The target is a zinc-finger-containing protein from Gammaproteobacteria, or possibly one domain of it, and the binder is a nanobody.

Target sequence: MSAFTLRPTCRLAPLADKPLRDSRNRCKKPFERIWRDGLMSRADAYAWLAKQLGLSAAECHFGLFDVDRCERAKRICDQYLEAIYTSSARWG

Starting nanobody: QVQLVESGGGLVQAGGSLRLSCAASGSILSGAPVGWYRQAPGKQREVVATSLTLRKINYADSVKGRFTISRDNDKNTVDLQMNNLKPEDTADYYCRADILIGGAIVPEYWGQGTQVTVSS

The predicted pose of the binder on its target:
């Protein structure tokens, strides 16, 4: 569903198309596990992801991510989760 | 070079309290498992408390209800609050962590220890 335009030179941001929405959903899942599983607080997880991506806090918003940034975020989060759970398995 | 540094040990009377702190250089405690261990003279090192996540916390039976592990990812520290101390808690206390360096796990970092002595 498209947002309407109130002025010719200023438009509301359009909804992301399906490939972009799908990319954002795929990268959000492993990110959310980081704080949902209690590895970090939600605030700490956002700060951590921003640092990993070289972003400010204001820029680290999934609604602002293009497909390439989504895929980088997904790889970063997947690698982090794998490392942490491999480590946890050794502890018993 | 990553280091774990314990502090907060000392001499305390039975029934007293101490708070141990473990500080890490860098970002090694960002969600990684951490724990406290102790070794009394003539005994094997034993687990005291582990925190695998913020919610998955385990204690040795001998310290349950008296000791509390907590961690602060902003400060990159893990603490052990020890209440109602007993002479049998006398030991060297060690912090342990597995760490992430460059995407790789470097297992089993230990601090140099902090001495706790509980007098009767």

The site spans the target's W35 to D44, where a loop links two helical segments, and its C-terminal region, where a helix carrying Y80, I84, S87, S88 and R90 leads into W91 and G92. Residues are numbered sequentially along each chain, without an antibody numbering scheme. All structures and binding effects here are computed, and none is measured. Each mutant is made from, and compared with, the best design so far, initially the starting nanobody.

What's the likely effect of G31V? Likely a loss in binding. The binder's G31, in CDR1, only grazes the target's L39, Y80 and I84, and the valine mutant has no reliable modelled pose. A branched side chain may crowd this spot or restrict a backbone that needs glycine's freedom.

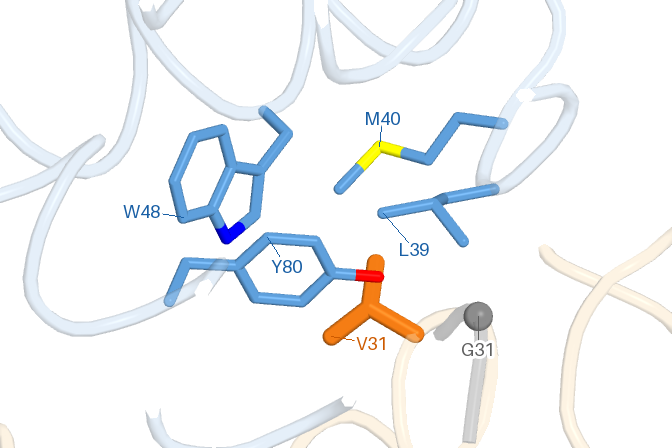
G31V near the target's L39, M40, W48 and Y80, with the old side chain gray, the new one orange and target residues blue. Here and below, any dashes link polar atoms that lie close in one sampled model; some don't hold up in repeat predictions, and the text doesn't count them.

Does G35D raise, lower or preserve predicted binding? It lowers it sharply. G35 of CDR1 lies at the edge of contact with the target's W91, and with aspartate the complex cannot be modelled confidently. Both added bulk and a charge beside the indole ring could be responsible.

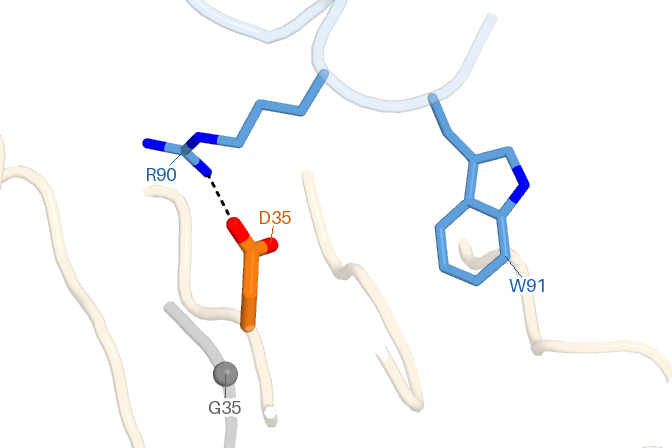
G35D with the target's R90 and W91.

Should D98S be considered a gain-of-binding mutant? No, it is predicted to lose binding. In CDR3, D98 hydrogen-bonds to the target's S87 and W91, rests against W91 and forms a salt bridge with R90. The mutant yields no dependable pose, plausibly because the shorter, uncharged serine cannot sustain that network.

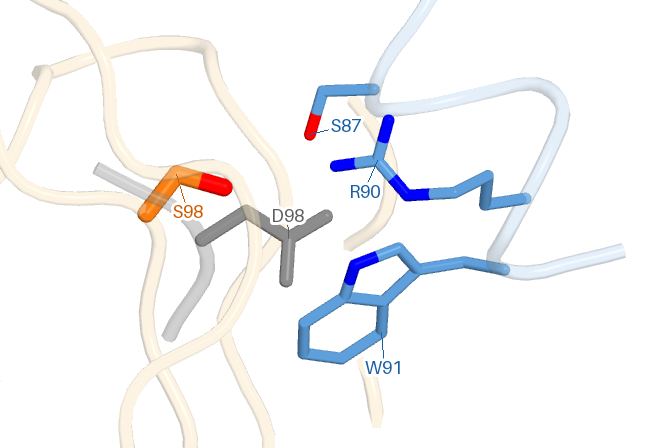
D98S laid onto the earlier design's pose, with the target's S87, R90 and W91.

What is T53R likely to do? Likely nothing much to binding. Threonine and arginine both lie against the target's L39 from CDR2, while in the mutant the binder's R55 loses its hydrogen bond to the target's R36 backbone and its packing against D37. The longer side chain seems tolerated without benefit, and threonine stays.

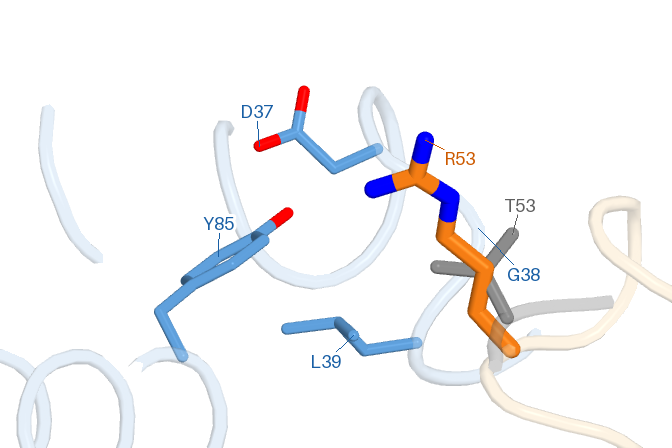
T53R with the target's D37, G38, L39 and Y85.

Is L100P expected to raise, lower or preserve binding? It is expected to raise it, and the mutant becomes the best design so far. L100 of CDR3 touches the target's Y80, whereas proline reaches both Y80 and I84. The binder's S30 and N73 gain hydrogen bonds to the target's D44, and the backbone bond to Y80 passes from S30 to G31, although the binder's P33 leaves S87 and S88. Proline's compact ring may suit this hydrophobic helix face while stiffening CDR3.

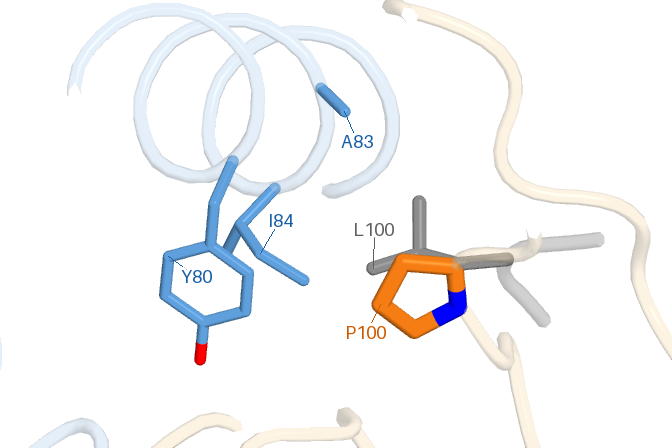
L100P with the target's Y80, A83 and I84.

Does L52E count as a gain-of-binding mutant? No, modelled binding weakens. L52 of CDR2 packs against the target's W91, which glutamate hardly reaches. The replacement probably gives up a nonpolar contact and brings a charge with no partner.

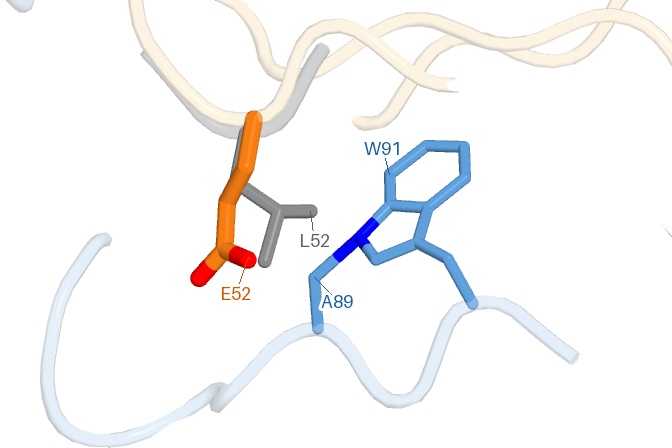
L52E with the target's A89 and W91.

What's the likely effect of D98P? Likely a large loss in binding. The binder's aspartate at this stage pairs with the target's R90 and both hydrogen-bonds to and leans on W91; with proline, no trustworthy pose emerges. Proline cannot supply those polar bonds, and its constrained backbone may also distort CDR3.

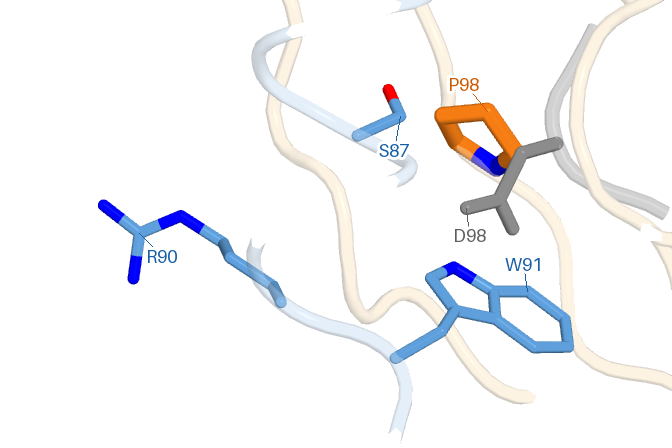
D98P with the target's S87, R90 and W91.

Does P33I raise, lower or preserve predicted binding? It raises it, so it joins L100P in the best design so far. P33 of CDR1 contacts the target's I84 and W91, and isoleucine adds S87 and S88, apparently filling the space along the helix more completely. The binder's framework Y37 gains a hydrogen bond to the target's G92 backbone, while S30 settles against D44 and T53 against G38. These gains seem to outweigh the loss of the binder's L52 contact with W91, its N73 bond to D44 and its P100 contact with I84.

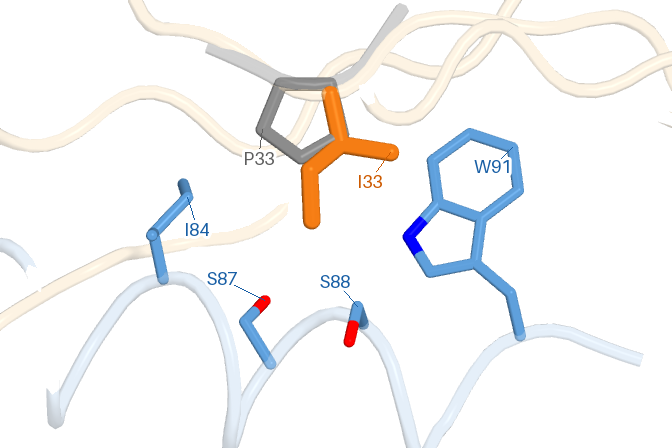
P33I with the target's I84, S87, S88 and W91.

Should D98L be considered a gain-of-binding mutant? No, a loss is predicted. Leucine sits against the target's S87 and W91 but cannot make aspartate's hydrogen bonds to them. The three contacts lost with P33I return, yet the binder's Y37 and V47 lose their respective bond and packing with the target's G92. With serine and proline also faring worse, position 98 appears to need the hydrogen bonding of a carboxylate.

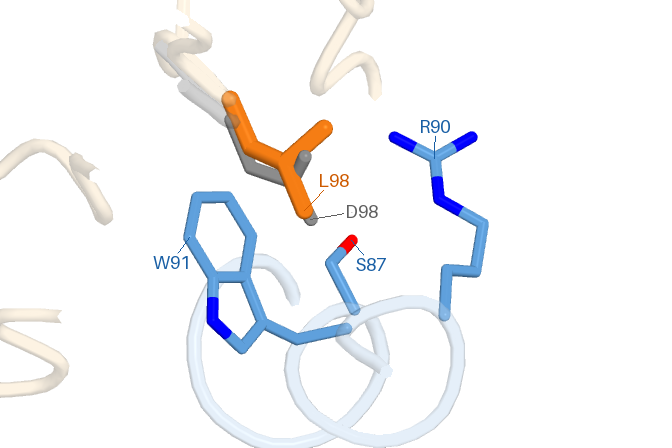
D98L with the target's S87, R90 and W91.

What is L52I likely to do? Likely improve binding, and it is carried forward with L100P+P33I. The binder's leucine now lies against the target's S88, and so does isoleucine, so the contacts do not explain the gain. Taken with L52E, the result suggests a nonpolar position where shape also matters.

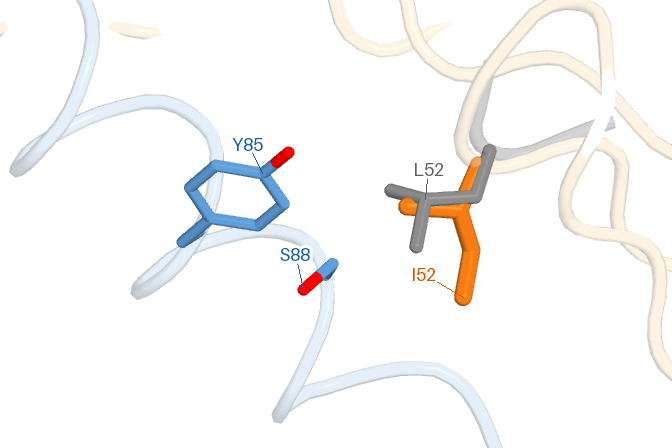
L52I with the target's Y85 and S88.

Is I33K expected to raise, lower or preserve binding? It is expected to lower it greatly. The binder's I33 covers the target's I84, S87, S88 and W91. Lysine keeps S88 and W91 and hydrogen-bonds to the backbone of S87 and S88, but leaves I84. The binder also loses its Y37 bond to G92, its T53 bond to the D37 backbone and its L54 packing on G38. The new bonds probably cannot repay the cost of putting a charge in a closely packed spot.

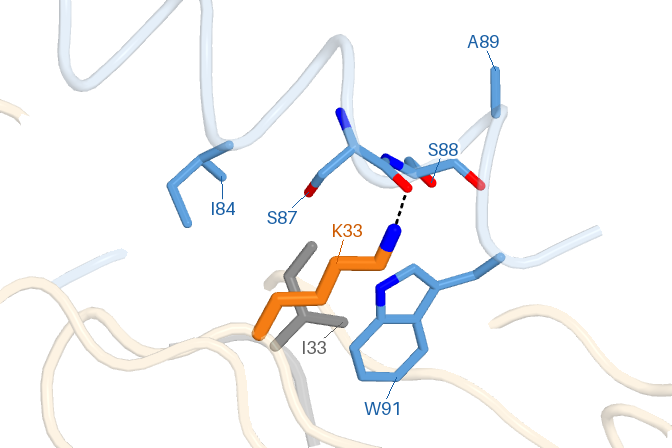
I33K with the target's I84, S87, S88, A89 and W91.

Does I33L count as a gain-of-binding mutant? No, computed binding falls steeply. Leucine touches the same target residues as isoleucine, I84, S87, S88 and W91, leaving the drop unexplained by contacts. Hydrophobicity alone seems insufficient, and isoleucine's branching close to the backbone may be what fits.

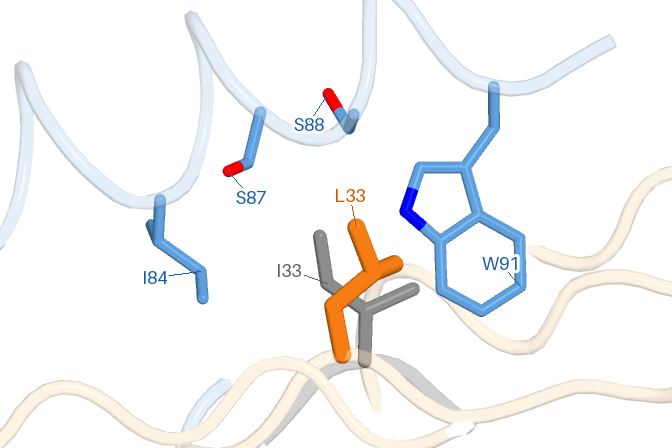
I33L with the target's I84, S87, S88 and W91.

What's the likely effect of R96W? Likely a large loss in binding. Both side chains at this CDR3 position pack against the target's W91. In the mutant, the binder's I52 reaches W91, and its R55 and N58 bond to the backbones of D37 and W91, respectively. However, the binder's Y37 loses both W91 and G92, and V47 loses G92. The rigid indole may displace the target's tail from the framework where flexible arginine accommodates it.

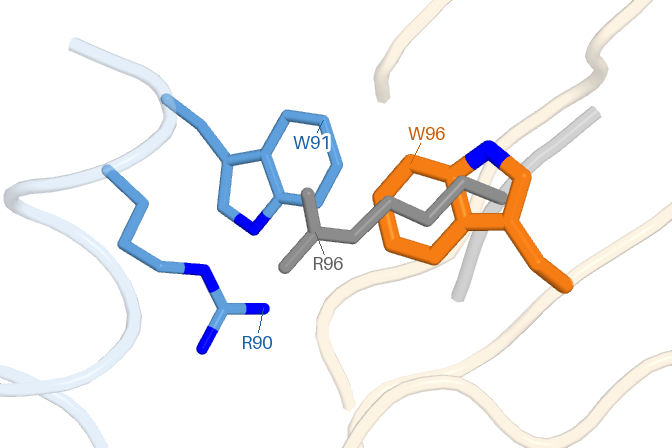
R96W with the target's R90 and W91.

Does V34F raise, lower or preserve predicted binding? It roughly preserves it, and valine is retained. Either residue at this CDR1 position only brushes the target's W91, so the ring presumably adds little to the interface.

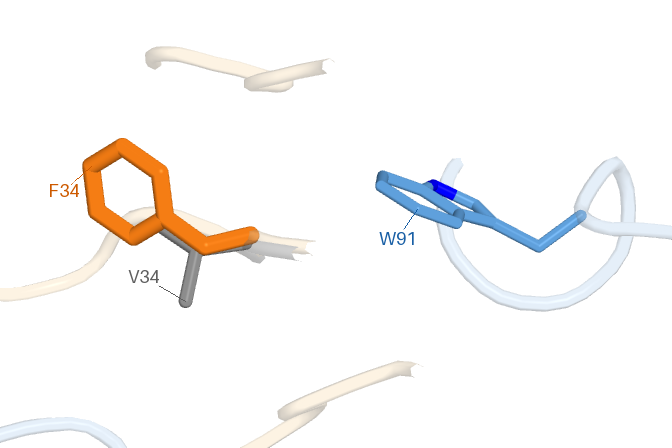
V34F with the target's W91.

Should A32F be considered a gain-of-binding mutant? No, it is predicted to bind less well. A32 of CDR1 scarcely meets the target's I84, and phenylalanine gets no further. The contacts offer no cause, though the bulk might disturb the loop.

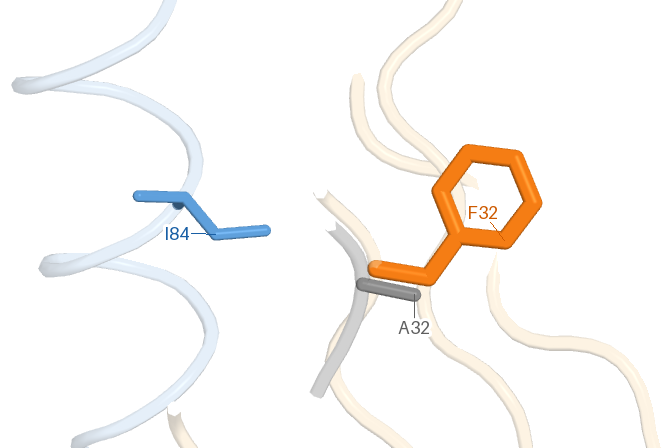
A32F with the target's I84.

What is G35M likely to do? Likely weaken binding greatly. Methionine turns glycine's marginal contact with the target's W91 into real packing, and the binder's I52 reaches W91 too. Yet the binder's Y37 loses W91 and its bond to G92, and V47 leaves G92. Since aspartate is also very costly, the empty space at glycine probably lets the target's tail seat against the framework.

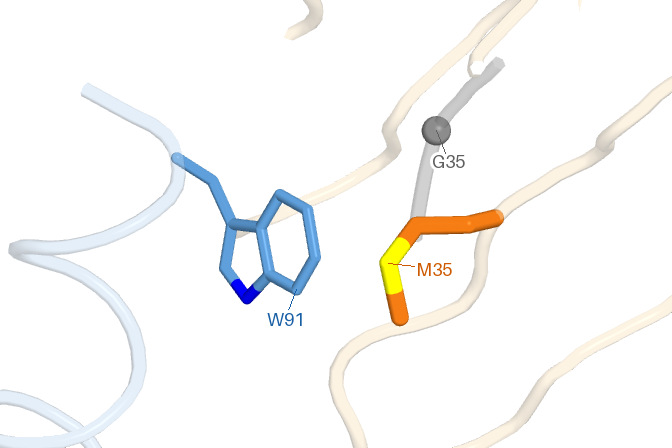
G35M with the target's W91.

The best design overall is P33I+L52I+L100P, which has a confidently modelled interface and is predicted to bind far better than the starting nanobody.

Final sequence: QVQLVESGGGLVQAGGSLRLSCAASGSILSGAIVGWYRQAPGKQREVVATSITLRKINYADSVKGRFTISRDNDKNTVDLQMNNLKPEDTADYYCRADIPIGGAIVPEYWGQGTQVTVSS

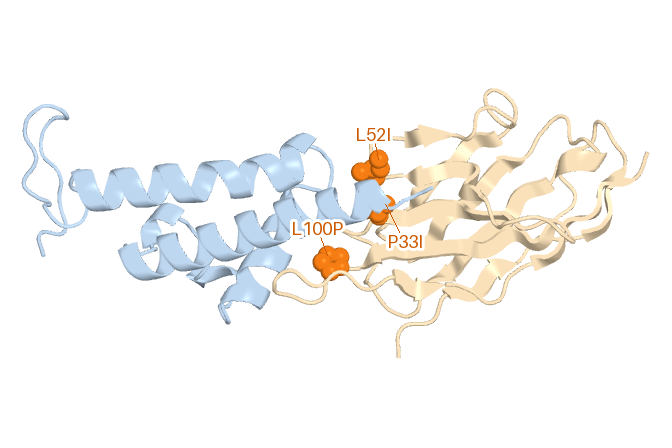
The whole final complex, with the target pale blue, the binder pale orange and the side chains that differ from the start as orange spheres.

Against this target, the predictions favor a binder that surrounds W91 while leaving it room. The binder's I33, Y37, T50, R96 and D98 all contact that residue, and its framework Y37 and V47 hold G92. Aspartate is favored at 98 for its hydrogen bonds to the target's S87 and W91, arginine over tryptophan at 96, and glycine at 35.

Along the target's helix, the predictions favor nonpolar side chains of particular shapes: isoleucine at 33 across I84 to W91, isoleucine at 52 against S88, and proline at 100 against Y80, with the binder's V106 covering A83, I84 and S87. On the other side of the site, the binder's T53, L54 and R55 hydrogen-bond to the target's backbone from R36 to G38, S30 bonds to D44, and G31 uses its backbone to bond to L39 and Y80.

The predictions argue against enlarging the binder's positions 31, 32 or 35, placing lysine or even leucine at 33, putting an acid at 52, or removing the one at 98. Larger residues at 34 and 53 bring no clear benefit. New contacts with the target's W91 appear to be a poor trade when they cost the framework its hold on G92.